Designing a nanobody against limonene-1,2-epoxide hydrolase

Let's begin with a leucine near the C-terminus of our target, limonene-1,2-epoxide hydrolase from Rhodococcus erythropolis. It offers a binder two handles, a hydrophobic side chain and a backbone available for hydrogen bonding. Every structure and binding outcome we discuss is computed, and none is measured.

Here is the target: TSKIEQPRWASKDSAAGAASTPDEKIVLEFMDALTSNDAAKLIEYFAEDTMYQNMPLPPAYGRDAVEQTLAGLFTVMSIDAVETFHIGSSNGLVYTERVDVLRALPTGKSYNLSILGVFQLTEGKITGWRDYFDLREFEEAVDLPLRG

And here is the starting nanobody: EVQLVESGGGLVQAGGSLRLSCAASGFTVSDNPMGWYRQAPGKQRVVVASIFTGGSTLYSNSVKGRFTISRDNAKNTVYLQMNSLKPEDTAVYYCAKWNKEKIRGFNDVQLYWGQGTQVTVSS

Structure prediction before any mutation:
Amino acid sequence: TSKIEQPRWASKDSAAGAASTPDEKIVLEFMDALTSNDAAKLIEYFAEDTMYQNMPLPPAYGRDAVEQTLAGLFTVMSIDAVETFHIGSSNGLVYTERVDVLRALPTGKSYNLSILGVFQLTEGKITGWRDYFDLREFEEAVDLPLRG
Amino acid sequence: EVQLVESGGGLVQAGGSLRLSCAASGFTVSDNPMGWYRQAPGKQRVVVASIFTGGSTLYSNSVKGRFTISRDNAKNTVYLQMNSLKPEDTAVYYCAKWNKEKIRGFNDVQLYWGQGTQVTVSS
């Protein structure tokens, strides 16, 4: 497996990364699926009325736009590994604290991007996915301008 | 106008070789990172090889050791030498160039693509 070195701030409690609810289980399954780099596979997790946003960038609304955003993402980078350190739920939302290992395809450079993810699910399908991270740090690390 | 024209595809038996060409116009190949992508039926396009402005290369694990990306700067052309072909290499192969001006989010990705060239590897 591609292992991400455990950061010192990650919980030593192995249960902190384990699912406690059905929605958390779905989110962890989706996290595992990310490394497929396959938008058609990933979109199966989404409802029709949905959204996806990398928060430093514009949102995509609706299943078709989300699929296009994911397909576009995979033409410019590869998600090589995902390590979820903490997962939890509050008020119908699922939160992940994780690292995605991202490789910029035009430059060949990789970066371990720390992400806080927020997921909304209805009847087992994603109706919202927002990822918070430092875009400038990522752009500089992989030499890929994402804001133009 | 940026244009990329792929050629050299065809039908080949497993274990065989093909050489793909990507004739570029409207920009200088050596000034830009370039890549070869492939798209199998029902799948999205995926990168198989990249060549960077300094001449270094990177390959996907599925093709490493079998495929070689190169360029001829005088002809403004990028090549993909494909050896030891397998049925799973069957795909439309696309040459790609990044738009240096801007990339604005992932649903507005600024790549230029050619029309593609079909490679079919029979068992």
């Amino acid at each position: 497996t591609s292992k991400i070195e455990q950061p010192r701030w990650a919980s030593k409690d192995s249960a902190a990364g384990a699912a406690s609810t059905p929605d958390e289980k779905i989110v962890l399954e989706f996290m595992d699926a990310l490394t497929s780099n396959d938008a058609a596979k990933l979109i199966e997790y989404f409802a029709e009325d949905t959204m996806y946003q990398n928060m430093p960038l514009p949102p995509a609304y609706g299943r078709d736009a989300v699929e296009q955003t994911l397909a576009g993402l995979f033409t410019v980078m590869s998600i090589d590994a995902v390590e979820t350190f903490h997962i939890g739920s509050s008020n119908g939302l699922v939160y992940t604290e994780r690292v995605d290992v991202l490789r910029a395809l035009p430059t060949g450079k990789s970066y371990n991007l720390s992400i806080l993810g927020v997921f909304q699910l209805t009847e087992g399908k994603i109706t919202g996915w927002r990822d918070y991270f430092d875009l400038r740090e990522f752009e500089e690390a992989v030499d890929l301008p994402l804001r133009g | 106008e940026v244009q990329l024209v792929e050629s050299g595809g065809g039908l080949v038996q497993a274990g065989g070789s093909l050489r793909l060409s990507c004739a570029a116009s409207g920009f200088t190949v050596s000034d830009n990172p370039m890549g070869w992508y492939r798209q199998a039926p029902g799948k999205q396009r995926v990168v198989v090889a990249s060549i960077f402005t300094g001449g270094s290369t990177l390959y996907s694990n599925s093709v490493k050791g079998r495929f070689t990306i190169s360029r001829d700067n005088a002809k403004n052309t990028v090549y993909l030498q494909m050896n030891s072909l397998k049925p799973e290499d069957t795909a439309v192969y696309y040459c790609a160039k990044w738009n240096k001006e801007k990339i604005r989010g992932f649903n507005d990705v600024q790549l230029y693509w050619g029309q593609g060239t079909q490679v079919t590897v029979s068992s």

Numbering is sequential along each chain, with no antibody scheme. Our leucine is target L146. From the nanobody's CDR3, G105 bonds to its backbone and F106 lies against it. CDR2 meets the target's P106 loop, while framework Y37 reaches target T75 on a helix. Each design edits the best so far, which we call the reference.

1. We start with W98Y in CDR3, and predicted affinity rises sharply. Tryptophan touches target V76 and P106, whereas the smaller tyrosine lies against L105 and P106. Binder K100 gains a salt bridge and a hydrogen bond to target D143, although binder Q44 loses contacts. The benefit may therefore extend beyond the ring itself. This becomes the reference.

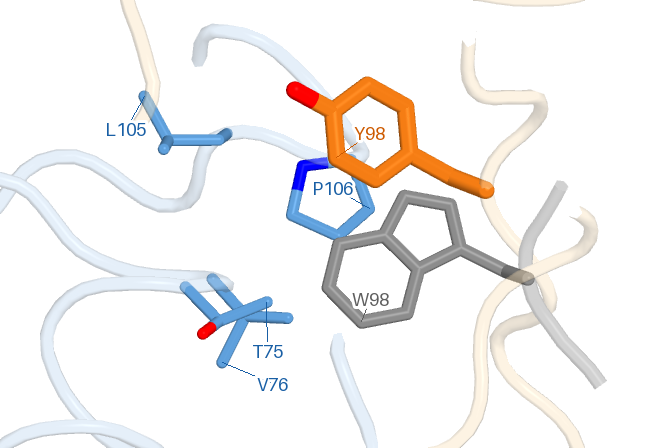
W98Y, with the old side chain gray, the new one orange, and target T75, V76, L105 and P106 blue. Here and below, any dashes link polar atoms that lie close in one sampled model; the text goes by what most predictions agree on, which may be fewer bonds.

2. F106L, also in CDR3, is strongly disfavored by the calculation. Phenylalanine nestles among target L57, T69, G72, L73, V76, M77 and L146. Leucine reaches target F138 and the L146 backbone but gives up T69, G72 and V76, and the nanobody shifts. This largely hydrophobic pocket probably needs the broad ring to fill it.

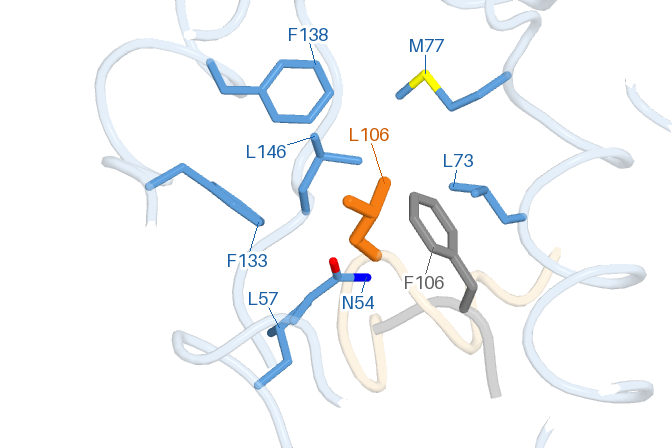
F106L, with the old binder laid onto the new pose, among target L57, L73, M77, F138 and L146.

3. With L111I, late in CDR3, the modelled interaction gets weaker. Leucine rests on target T75, which isoleucine only grazes, and binder K100 loses its hydrogen bond to the target D143 backbone. These side chains are isomers, so shape is the likely issue.

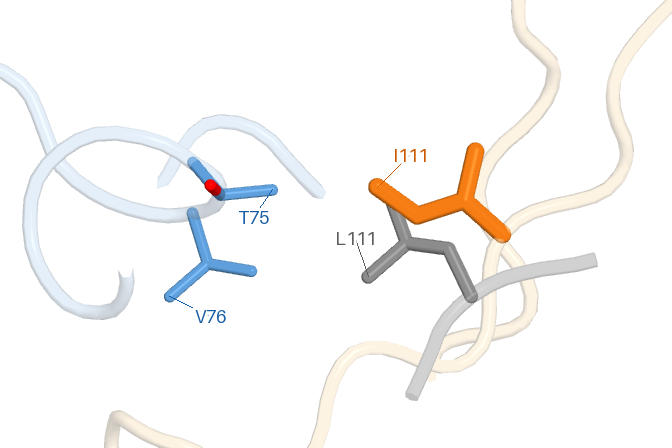
L111I beside target T75 and V76.

4. Moving to CDR2, F52L is predicted to boost binding slightly. Packing moves from target L105 and G108 to P106 and T107, perhaps a better fit to this loop. Binder Q44 and N107 also gain hydrogen bonds to target E67 and Q68, respectively. We carry the edit forward.

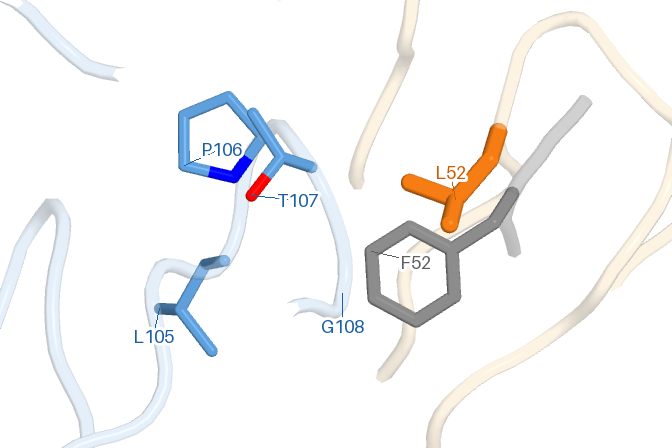
F52L against target L105, P106, T107 and G108.

5. Next comes L111V, and predicted affinity falls. Like isoleucine, valine scarcely reaches target T75. Both branch right beside the backbone, which suggests that leucine's more distant fork is what reaches the helix.

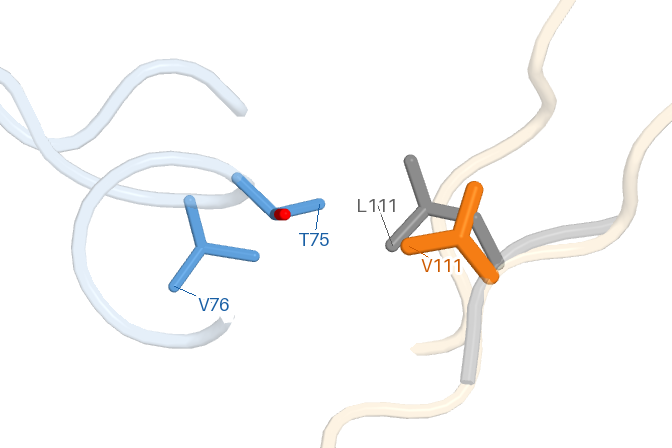
L111V near target T75 and V76.

6. N107E in CDR3 is predicted to be highly deleterious. Asparagine's backbone hydrogen bond to target Q68 disappears, and glutamate merely brushes target P58 and T69, with no evident partner for its charge. Binder L52 also loses its hold on target P106 and T107.

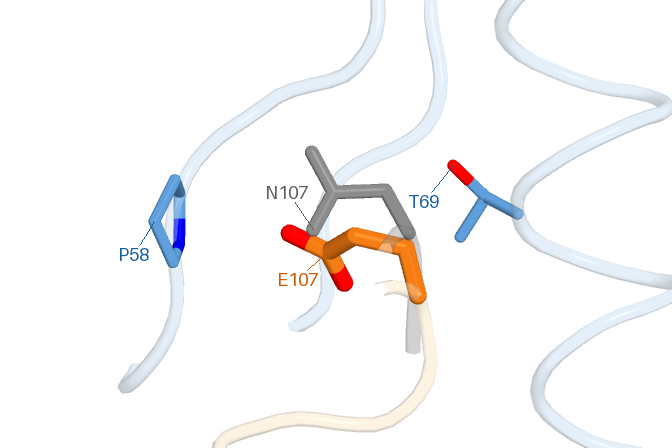
N107E beside target P58 and T69.

7. L58D in CDR2 is favored by the calculation. Leucine makes only glancing contact with target R103, L105 and G108, but aspartate forms a salt bridge with R103. Trading an underused hydrophobic group for a complementary charge plausibly explains the gain. The reference now carries W98Y+F52L+L58D.

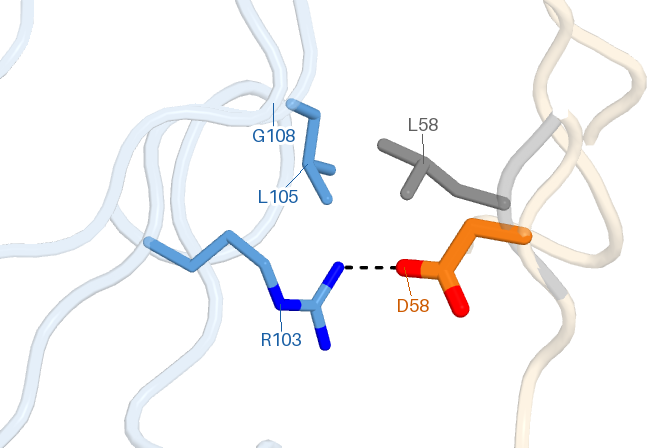
L58D with target R103, L105 and G108.

8. Back in CDR3, R104Y makes the modelled interaction much weaker. Both residues lie against target G148, so the local contact doesn't explain it. The cost may be indirect, since binder I103 lets go of target L144, and binder F106 of target T69 and G72.

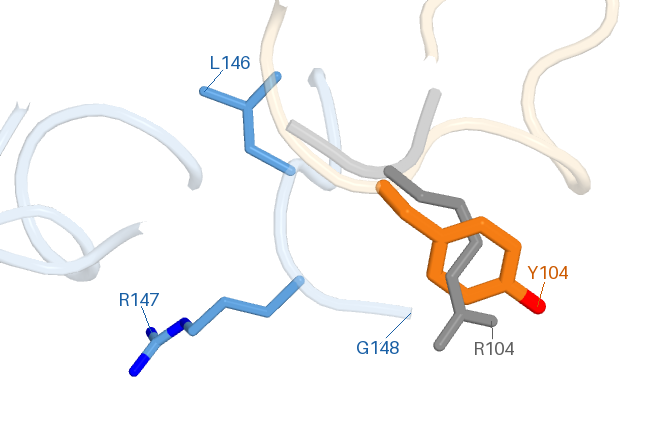
R104Y alongside target L146, R147 and G148.

9. At the same position, R104T is predicted to be neutral. Threonine keeps the contact with target G148. Gains elsewhere, such as binder W113 on target T75, may offset losses, such as binder I103 on target L146. Arginine appears replaceable, but the reference keeps it.

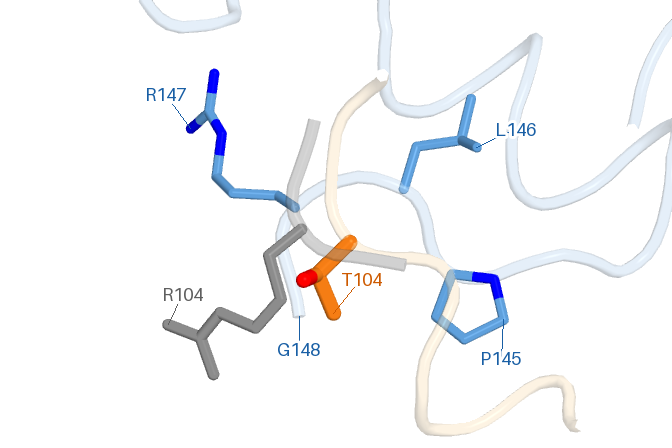
R104T alongside target P145 through G148.

10. K100T, in CDR3, is predicted to diminish binding. Threonine touches target P106 and L144, but lysine's salt bridge and hydrogen bond to target D143 are gone. A short, neutral side chain apparently cannot replace that reach and charge.

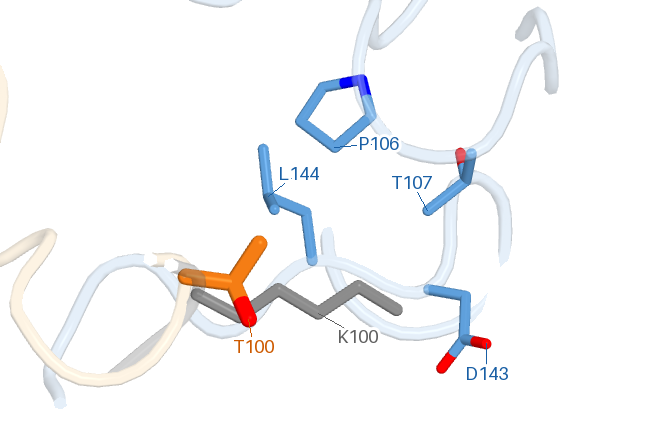
K100T among target P106, T107, D143 and L144.

11. Now take N107S, where predicted affinity falls steeply. The backbone hydrogen bond to target Q68 survives, although binder I103 loses target L146. The contacts don't account for so large a drop, but keeping that bond is evidently not enough.

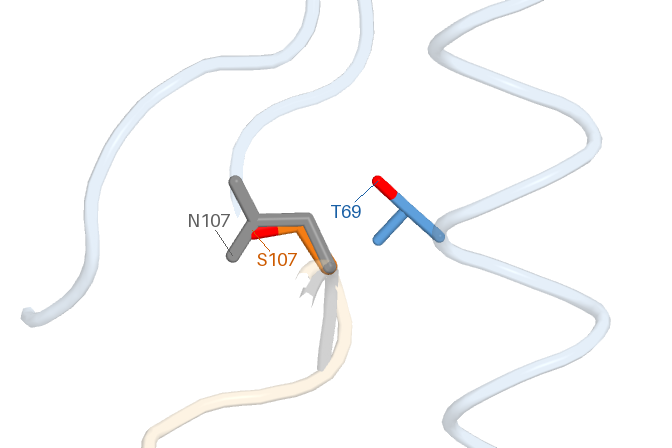
N107S next to target T69.

12. The calculation disfavors I103L in CDR3. Leucine preserves the backbone bond with target G148 and the packing against L144 and L146, but misses V76. Isoleucine's shape seems to let it bridge the target's helix and tail.

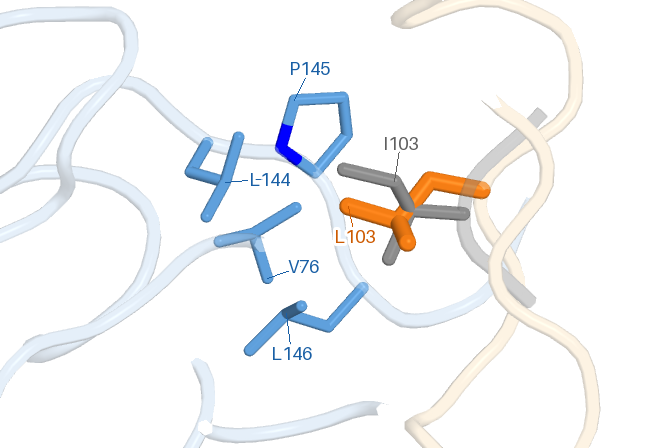
I103L with target V76, L144, P145 and L146.

13. Further along CDR3, V109H is predicted to be deleterious. Valine fits against target G72, T75 and V76, while histidine keeps only V76 and adds L144. Binder F106 also changes partners, losing target L57 and T69. The larger, more polar ring may sit poorly so close to the helix.

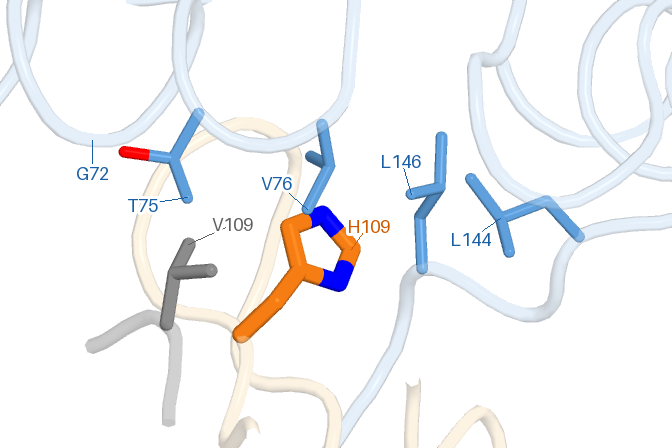
V109H among target G72, T75, V76 and L144.

14. With I103K, the modelled interaction gets far weaker. Lysine leaves target V76, L144 and L146 for P145, R147 and G148, and the backbone bond to G148 is lost. A charged group is presumably unwelcome in the hydrophobic patch that isoleucine occupies.

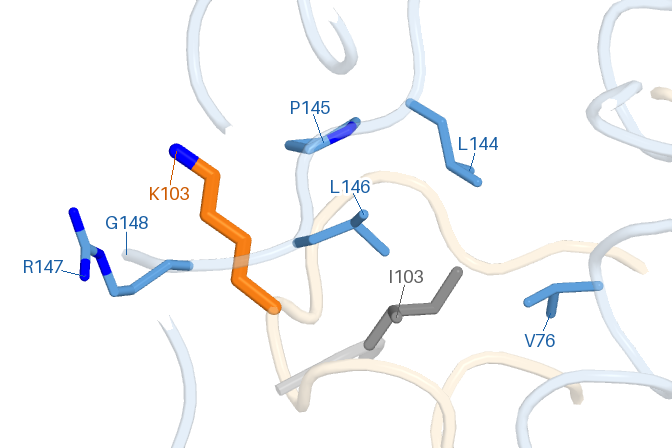
I103K with target V76 and L144 through G148.

15. For R104V, predicted affinity falls. Arginine rests on target G148, whereas valine only skims L146, R147 and G148. The looser contact may matter. Branching alone is an unlikely cause, because similarly shaped threonine is tolerated.

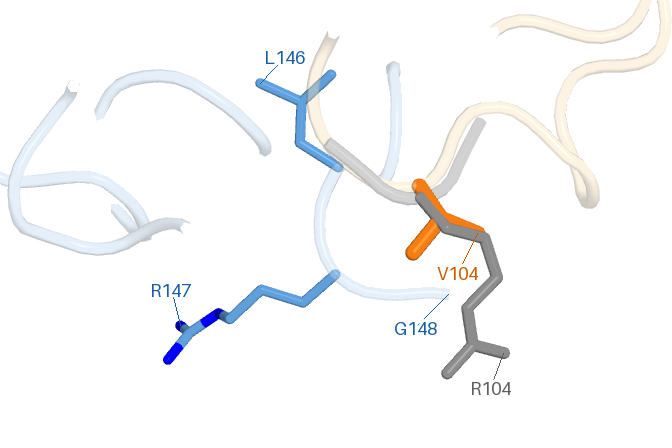
R104V near target L146, R147 and G148.

16. I103F is predicted to diminish binding greatly. The ring keeps target V76 and L144 and adds P106, but loses L146 and the backbone bond to G148. Binder F106 also loses target T69, G72 and V76. Hydrophobicity alone seems insufficient, and the extra bulk may distort the loop.

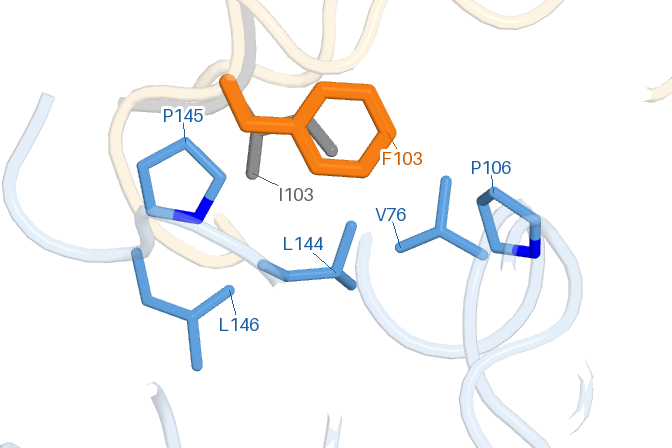
I103F among target V76, P106, L144 and L146.

17. The calculation strongly disfavors R104Q. Glutamine still touches target G148, but binder F106 loses target T69 and G72, as it does with R104Y. That hints at an effect on the surrounding loop, though the contacts give no simple rule for this position.

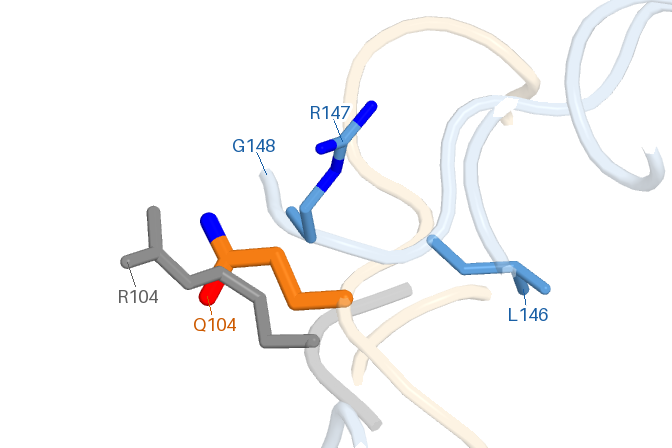
R104Q beside target L146, R147 and G148.

18. In CDR2, L52S makes the modelled interaction weaker. Serine keeps target T107 but loses P106. Neighbouring binder T53 gains hydrogen bonds to that proline's backbone, yet these apparently do not repay the lost hydrophobic packing.

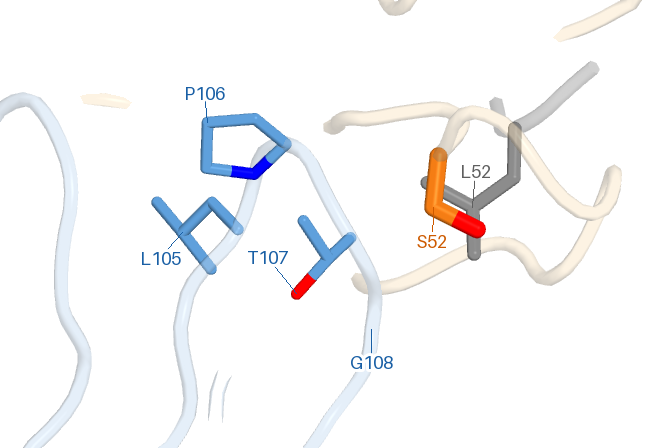
L52S against target L105, P106, T107 and G108.

The best design overall is therefore design 7, W98Y+F52L+L58D. The calculation favors it strongly over the start and models its interface with confidence.

Here is its sequence: EVQLVESGGGLVQAGGSLRLSCAASGFTVSDNPMGWYRQAPGKQRVVVASILTGGSTDYSNSVKGRFTISRDNAKNTVYLQMNSLKPEDTAVYYCAKYNKEKIRGFNDVQLYWGQGTQVTVSS

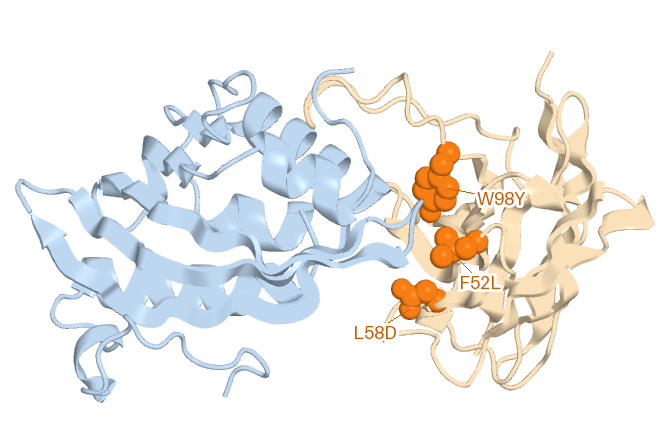
The whole final complex, with the target pale blue, the binder pale orange and the side chains that differ from the start as orange spheres.

So what does this target want? The predictions favor a closely fitted hydrophobic core in CDR3. Binder F106 fills the pocket beside target L146, and binder I103 spans target V76, L144 and L146. Binder V109 and L111 lie along the helix bearing target T75, while backbone bonds from binder I103 and G105 fasten the target's tail.

Around that core, they favor tyrosine at binder 98 and, by a slight margin over phenylalanine, leucine at 52, both against target P106. They also favor matched charges, with binder D58 facing target R103 and binder K100 facing target D143. For less clear reasons, they prefer asparagine at binder 107 and arginine or threonine at 104.

What the predictions disfavor in the binder is shrinking the ring at 106 to leucine, adding charge or bulk at 103, placing histidine at 109, branching near the backbone at 111, and using short polar residues at 52 or 100. In the core, even swapping leucine and isoleucine lowers predicted affinity.